# Mutating an antibody against a bacterial HIT family protein

The target, a bacterial HIT family protein: MPCPFCAMPVERVIAENESGFVIRDGFPVSPGHTLIIPHRHIGSFFELNQQERDDLFELLDQAKLVLDQEFKPNAYNIGINDGPAAGQTVPHLHIHLIPRFDGDMADPRGGVRYVIPEKADYWTAR

The starting antibody Fv: VH: EVQLVESGGGLVQPGGSLRLSCAASGFTDFLYYIHWVRQAPGKGLEWVASILPIVGLTYYADSVKGRFTISADTSKNTAYLQMNSLRAEDTAVYYCARTEFEGETFVPRGFEYWGQGTLVTVSS VL: DIQMTQSPSSLSASVGDRVTITCRASQSIDNSLAWYQQKPGKAPKLLIYSADNLESGVPSRFSGSRSGTDFTLTISSLQPEDFATYYCQQRGRRRYRYTFGQGTKVEIK

This is the structural model for those sequences.
Amino acid sequence: MPCPFCAMPVERVIAENESGFVIRDGFPVSPGHTLIIPHRHIGSFFELNQQERDDLFELLDQAKLVLDQEFKPNAYNIGINDGPAAGQTVPHLHIHLIPRFDGDMADPRGGVRYVIPEKADYWTAR
Amino acid sequence: EVQLVESGGGLVQPGGSLRLSCAASGFTDFLYYIHWVRQAPGKGLEWVASILPIVGLTYYADSVKGRFTISADTSKNTAYLQMNSLRAEDTAVYYCARTEFEGETFVPRGFEYWGQGTLVTVSS
Amino acid sequence: DIQMTQSPSSLSASVGDRVTITCRASQSIDNSLAWYQQKPGKAPKLLIYSADNLESGVPSRFSGSRSGTDFTLTISSLQPEDFATYYCQQRGRRRYRYTFGQGTKVEIK
Repeated sequence: MPCPFCAMPVERVIAENESGFVIRDGFPVSPGHTLIIPHRHIGSFFELNQQERDDLFELLDQAKLVLDQEFKPNAYNIGINDGPAAGQTVPHLHIHLIPRFDGDMADPRGGVRYVIPEKADYWTAR
Repeated sequence: EVQLVESGGGLVQPGGSLRLSCAASGFTDFLYYIHWVRQAPGKGLEWVASILPIVGLTYYADSVKGRFTISADTSKNTAYLQMNSLRAEDTAVYYCARTEFEGETFVPRGFEYWGQGTLVTVSS
Repeated sequence: DIQMTQSPSSLSASVGDRVTITCRASQSIDNSLAWYQQKPGKAPKLLIYSADNLESGVPSRFSGSRSGTDFTLTISSLQPEDFATYYCQQRGRRRYRYTFGQGTKVEIK
């Protein structure tokens, strides 16, 4: 099966550098949901060398500046599903940049803790 | 209406420098690329450089890397091409062009908007 | 680097003729190809983007198509105002480069 990120059409690419590229997610969870993806076909963030990490984070910073102006979000969730046990379905690393807006959730507390929903809430114990 | 206007062309000696400007008016989008494309007399089109002004990300053709610098001042709606170490083969009409993103996936169309061009002549 | 081979370099045709111009990419570029028209002394004008999408305001006699790495611009019924040079253009993956074909000069007789 060909990797969809290795075969990403050039016209989907908003920006790129030596190590990676930026696209909008095809199944956005919020307006402006963005992916930062290495050119090299690797599955794990921990397989990146230092130059690749620096380059991908430069793209992440640039993507945030675009989203700040385009959508003016109130916050962001930033995350990586690193491996199948963490929900990775495409075995090619992709960093999620997800804009958040006041009121998009009734109670947004927990954030990434909801990867295991029954363990997310630690603040209503009493 | 929308418009791109180049300026700064002229006659310059080999080894000299020149700065071109591309002034934009009437555009409202903030996510776009500005390009420089040149055309030597009687010849085809050659892409030179591109910039994504919102973040300052730049790209260059190999023929101009290290000699030319593209930049932008978004507060003035103007992009620039600083050309150093000019050579006879840099003689051309220089066009600026603009690509905007459209659709949910932000698919760029080609170079939708072009200026009228400005002539650069590099000659002794 | 991706090279674009455009053919023919020039052609002559009569008003009403069907004209075809081709560009071949040295590697797959998917649909990342545009066509431009340039009249003497004027800037280029975008005709077609993404291989087969007609730009707004461009007459319907212009169309684009793709077969693998071969791209075709067709003018179904040549008009006097179609005297111009036509260029294909692609954007390269990984290096964010644009490459134009050499151009095809269309002369109307």

The site includes the target's V10–E16 stretch, nearby H39 and R24, and a helical face running from Q62 to E70. The heavy chain (HC) covers that face and reaches back to E11–E16, while the light chain (LC) gathers around V10, E11, E16 and H39. Residues marked HC or LC are the antibody's, numbered sequentially along each chain, and unmarked residues are the target's.

Every structure and every effect on binding here is a computed prediction, with nothing measured.

## HC Y33R + LC R94N

What happens when CDR-H1 gains an arginine and CDR-L3 loses one? The calculation strongly disfavors the pair. HC Y33 normally hydrogen-bonds to the I14 backbone, and LC R94 to the H39 backbone. The variant has no reliable placement on the target, and either mutation could be responsible.

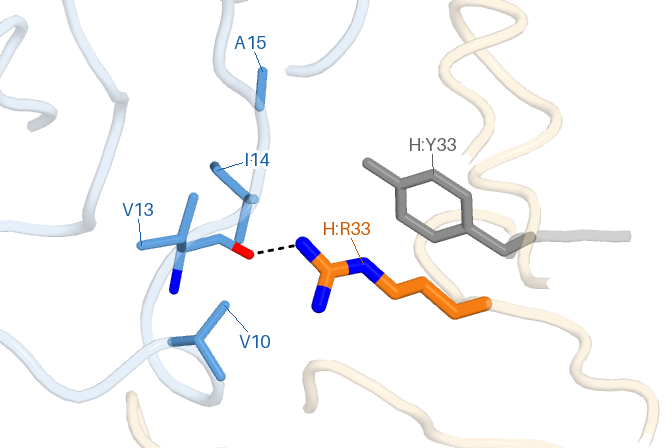
HC Y33R near V13, I14 and A15, with the old side chain gray, the new one orange and target residues blue. Here and below, any dashes link polar atoms that lie close in one sampled model; the text follows the consensus of the predictions, so the two can differ.

## HC L31M + HC I54R

How do longer side chains fare in CDR-H1 and CDR-H2? They are heavily disfavored. Both original residues rest on V66, with HC I54 also touching Q69. The variant finds no dependable pose, possibly because a charged arginine suits this nonpolar spot poorly, though the methionine may contribute.

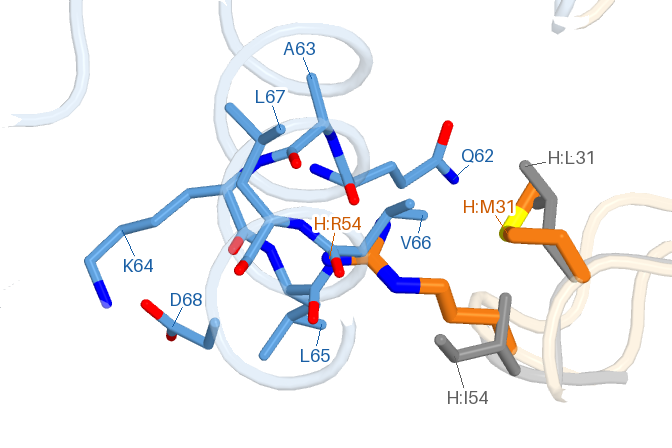
HC L31M + HC I54R near L65 and V66, with the variant overlaid on the earlier design's pose.

## LC R95K

Does it matter which positive residue sits here in CDR-L3? The calculation is indifferent. Arginine only grazes E16, whereas lysine forms a salt bridge with E18. Meanwhile LC Y96 loses its backbone hydrogen bond to E16, which may offset the gain.

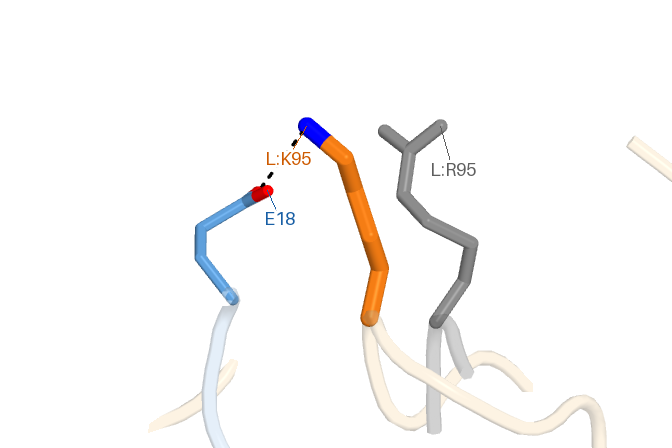
LC R95K beside E18.

## LC R95Y

What about an aromatic ring at the same position? It is neither favored nor disfavored. Tyrosine lies against E18, and LC R94 lets go of H39. Position 95 appears tolerant, and the starting design remains the best design so far.

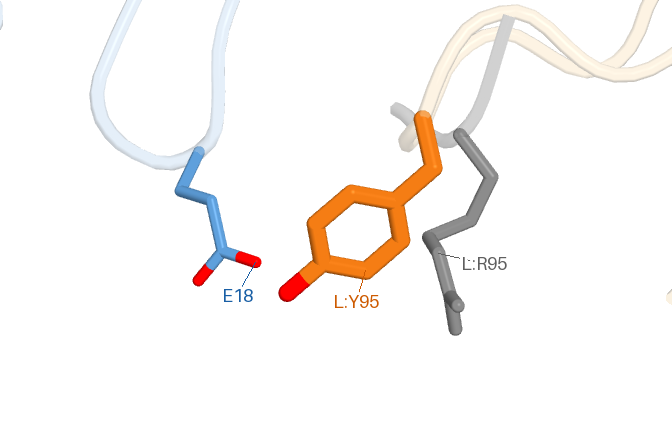
LC R95Y beside E18.

## HC I54V + HC P108F + LC Y96F

What comes of changing CDR-H2, CDR-H3 and CDR-L3 together? The calculation favors the trio, and all three carry forward.

The smaller HC V54 gives up V66 but keeps Q69, adding a backbone hydrogen bond to it. HC F108 still lies against E11 and gains a backbone-to-backbone hydrogen bond there, plausibly because phenylalanine has the amide hydrogen that proline lacks. LC F96 holds E16 as tyrosine did. Elsewhere HC V107 loses E11 and LC R91 loses a bond to V10, while LC R94 gains one to H39. No single mutation can claim the credit.

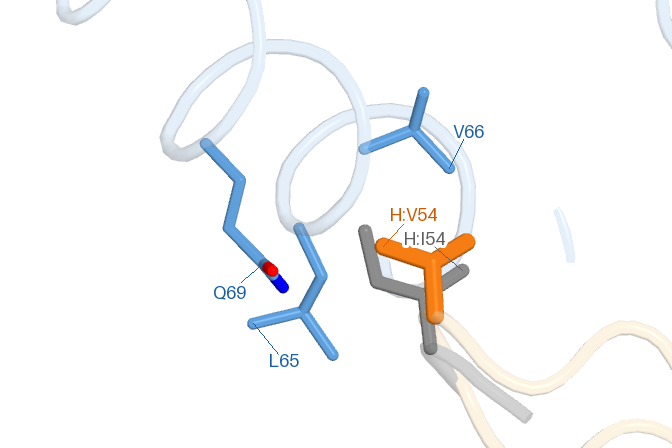
HC I54V with L65, V66 and Q69.

## HC L57F + LC L33A + LC R94K

How does a bulkier CDR-H2 residue fare alongside two LC mutations? This set is sharply disfavored and yields no trustworthy pose. HC L57 had rested on A15 and Q62, LC R94 had bonded to H39, and LC L33 had no steady contact. Crowding by phenylalanine is one possible cause among several.

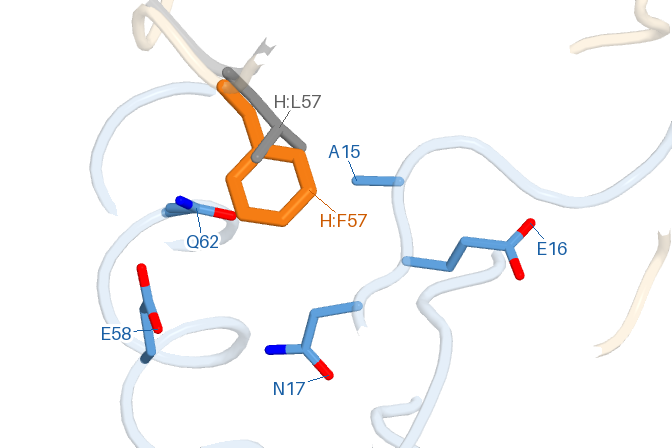
HC L57F near A15, E16 and Q62.

## HC L57G

Can this CDR-H2 position do without a side chain? The calculation strongly disfavors glycine, and the complex cannot be placed with confidence. This time the mutation is isolated. Leucine's packing against A15 and Q62 probably helps seat the loop, and glycine both removes it and loosens the backbone.

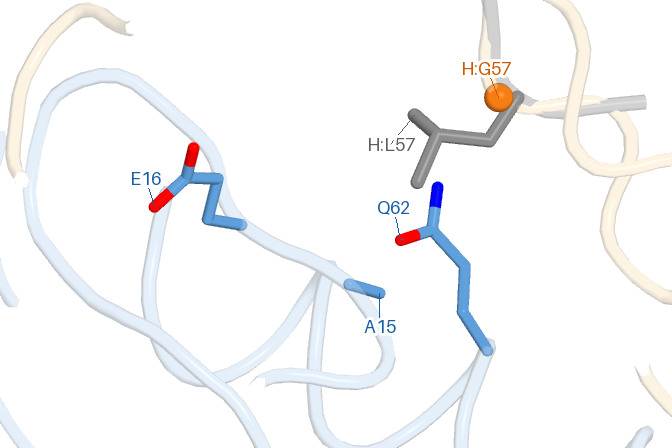
HC L57G near A15, E16 and Q62, with the variant overlaid on the earlier design's pose.

## HC V55I

What does one extra carbon do in CDR-H2? It is strongly favored, and the variant becomes the best design so far. Valine touched Q62 and L65, and isoleucine keeps both while reaching V66, likely filling out the helix's nonpolar patch.

Contacts shift farther away, too. HC V107 regains E11, LC R91 forms a salt bridge with E16, and LC R95 adds a backbone bond to it. HC Y59's packing on E16 disappears, as do bonds from LC R91 to V13 and LC R94 to H39.

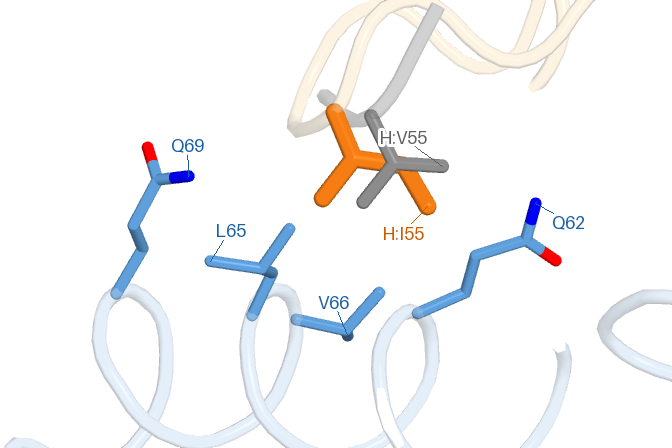
HC V55I with Q62, L65, V66 and Q69.

## HC F106L + LC R93A

What if both CDR3 loops get a smaller side chain? The calculation shows no real preference, so neither mutation is kept. HC L106 adds I14 to the R24 contact that phenylalanine made. Alanine forfeits LC R93's hydrogen bonds to the C6 and M8 backbones and its packing on A7 and V10. LC R95 picks up a salt bridge with E18, while HC L31 loses I14 and LC R94 loses a bond to H39. Gains and losses may cancel.

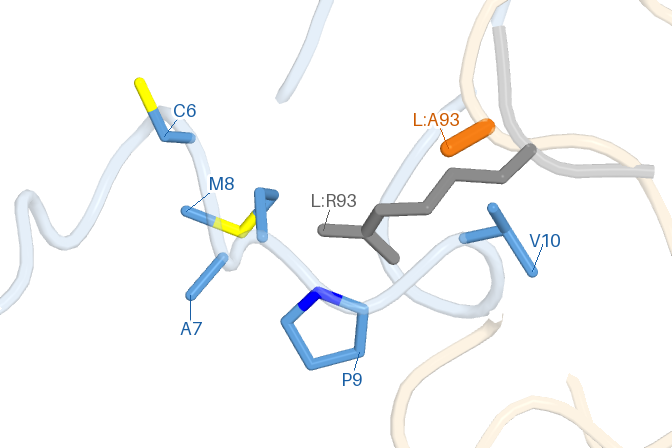
LC R93A beside the C6–V10 stretch.

## LC S32K + LC R94K

How do lysines fare in CDR-L1 and CDR-L3? The pair is disfavored by a wide margin, with no convincing pose. LC S32 had hydrogen-bonded to E11, and LC R94 had held H39. Lysine would complement E11's charge, but may be too long for serine's place. The trial cannot separate the two mutations.

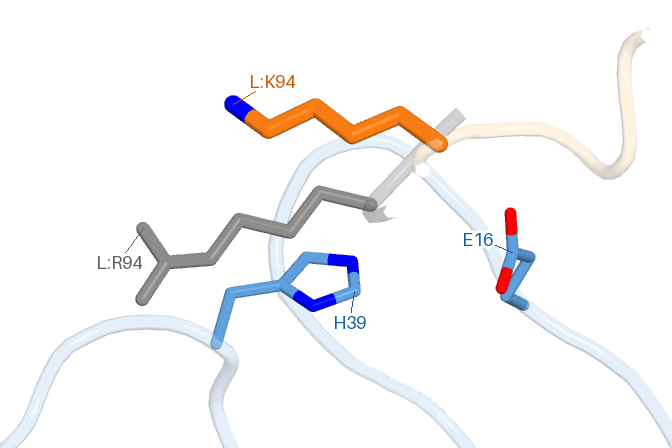
LC R94K near E16 and H39, with the variant overlaid on the earlier design's pose.

## HC F30I + HC F106L

What happens when rings in CDR-H1 and CDR-H3 become branched aliphatic side chains? The calculation favors this pair, and both carry forward. HC I30 keeps Q69 but drops E70, while HC L106 again spans I14 and R24. HC L31 loses I14, and backbone bonds from HC V54 to Q69 and LC R95 to E16 vanish.

Leucine may fit beside I14 better than a flat ring does. That would agree with LC R93A masking a benefit earlier, but HC F106L is never tested alone.

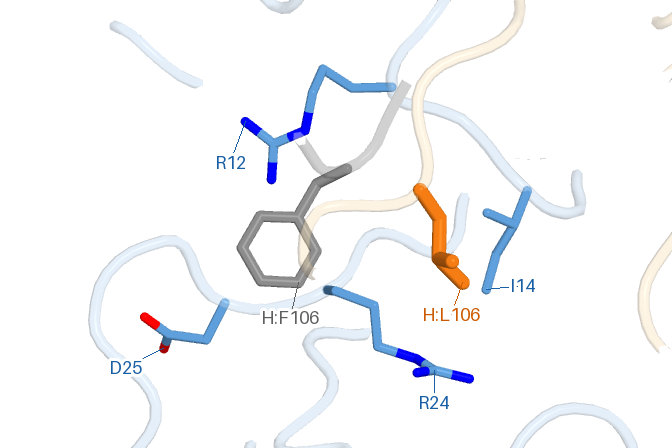
HC F106L with R12, I14, R24 and D25.

## HC L57V + LC S32F

Can CDR-H2 shrink while CDR-L1 grows? The combination is strongly disfavored. HC V57 only brushes Q62, where leucine sat firmly. LC F32 lies against V10 and E11 but cannot make serine's hydrogen bond. Bonds from HC T105 to R12 and LC R93 to M8 also go, although LC R91 regains one to V10. Weaker packing at position 57 would echo the glycine result, but both mutations may contribute.

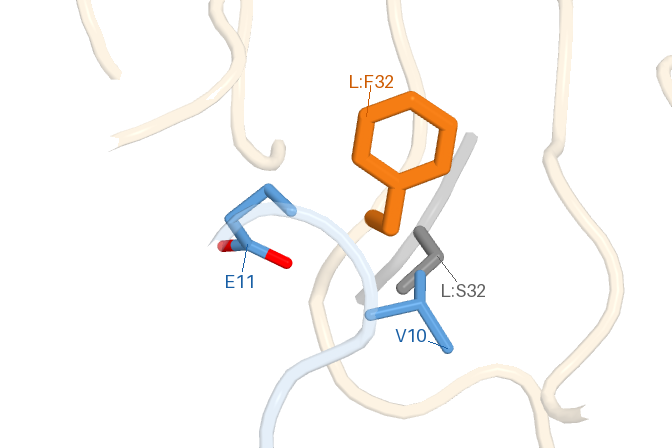
LC S32F with V10 and E11.

## HC L31Q + HC Y33W

How does CDR-H1 take an amide and a larger ring? The calculation heavily disfavors them and settles on no reliable pose. Glutamine brings polarity to a position that touched V66, and tryptophan lacks the hydroxyl that bonded to the I14 backbone. Either could explain the drop.

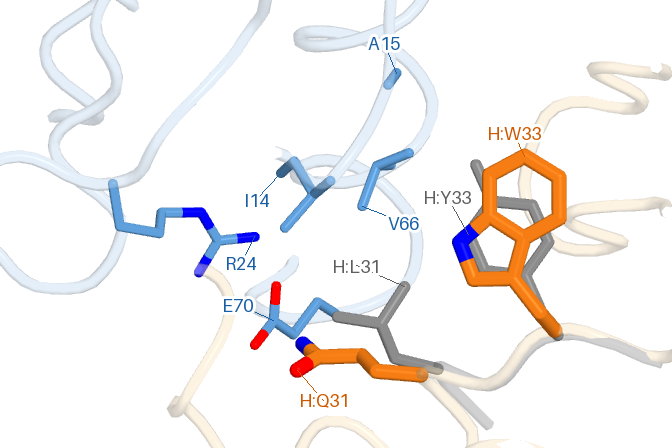
HC L31Q + HC Y33W near I14, V66 and E70, with the variant overlaid on the earlier design's pose.

## HC L31V + HC V107T

What about compact, branched residues in CDR-H1 and CDR-H3? These are favored, giving a new best design so far. HC V31 touches E70 instead of V66, which HC V54 now reaches. HC T107 keeps valine's contact with E11, and its hydroxyl may suit that polar neighbor, though no new hydrogen bond appears. HC F108 gains V10, and HC I30 loses Q69. The benefit may come from this repacking, and belongs to the pair.

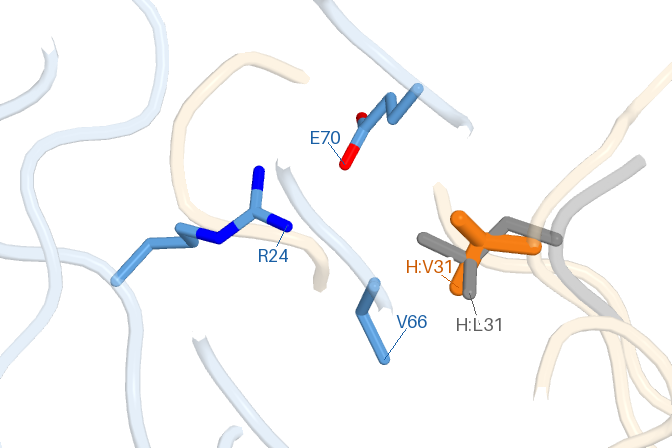
HC L31V with R24, V66 and E70.

## LC G92E

Does a negative charge matter in this arginine-rich stretch of CDR-L3? The calculation leans neither way, and the mutation is not kept. Glycine skims V10 and E16, and glutamate skims only V10, so the position seems to contribute little.

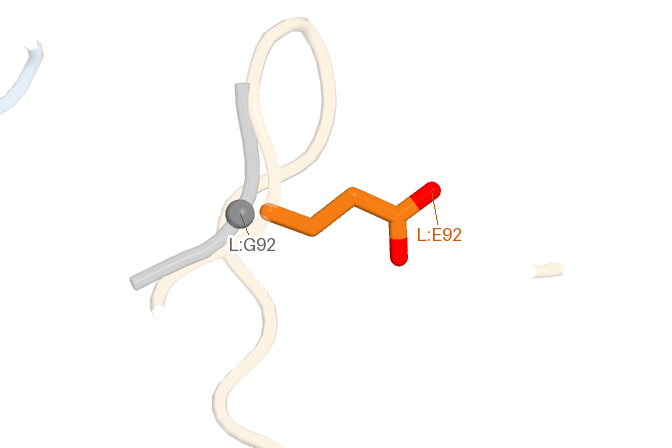
LC G92E, with no target residue close enough to be drawn.

## HC I55H + LC L33E

What do polar replacements do in CDR-H2 and CDR-L1? They are strongly disfavored, leaving no credible pose. Histidine probably matches the Q62, L65 and V66 patch less well than isoleucine. LC L33 scarcely touched E11, but this position usually faces into the antibody, where a charge could disturb the loop.

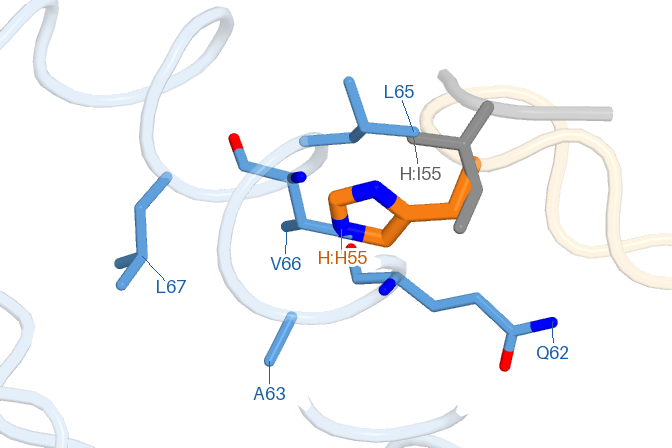
HC I55H near Q62, L65 and V66, with the variant overlaid on the earlier design's pose.

## What this target wants from a binder

The best design overall carries HC F30I + HC L31V + HC I54V + HC V55I + HC F106L + HC V107T + HC P108F + LC Y96F. The calculation strongly favors it over the start, and its predicted interface is confident.

The final sequences: VH: EVQLVESGGGLVQPGGSLRLSCAASGFTDIVYYIHWVRQAPGKGLEWVASILPVIGLTYYADSVKGRFTISADTSKNTAYLQMNSLRAEDTAVYYCARTEFEGETLTFRGFEYWGQGTLVTVSS VL: DIQMTQSPSSLSASVGDRVTITCRASQSIDNSLAWYQQKPGKAPKLLIYSADNLESGVPSRFSGSRSGTDFTLTISSLQPEDFATYYCQQRGRRRFRYTFGQGTKVEIK

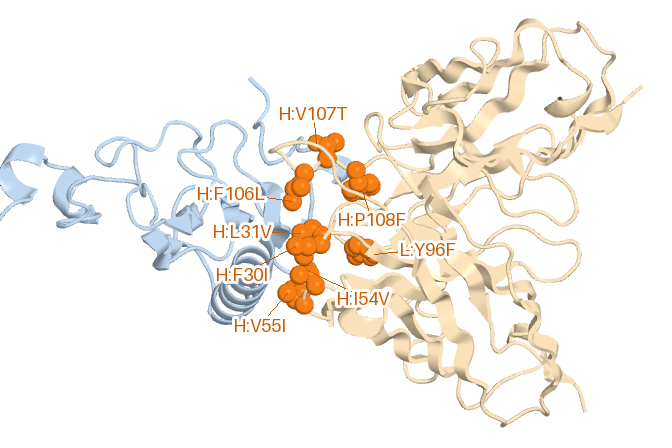
The final complex, with the target pale blue, the binder pale orange and side chains that differ from the start as orange spheres.

Along the Q62–E70 helix, the predictions favor well-fitted aliphatic side chains. The clearest evidence is for isoleucine at HC 55 and leucine at HC 57, each supported by a single-mutation trial. Valines at HC 31 and HC 54 complete that surface.

Around V10–E16, they favor packing combined with hydrogen bonds. HC F101 and HC L106 cover I14, while HC T107 and HC F108 meet E11, with HC F108 also offering a backbone bond. HC Y33, HC Y59, HC T105 and LC R93 bond to the target's backbone. LC S32 and LC S50 bond to E11, LC R91 pairs with E16 beside LC F96, and LC R94 holds H39. LC 92 and LC 95 tolerate the changes tried, without gain.

The predictions argue against removing the HC 57 side chain or placing polar and charged residues against L65 and V66. They also suggest keeping HC Y33, LC S32, LC L33 and LC R94, since every variant replacing one is strongly disfavored, though each of those variants carries other mutations too.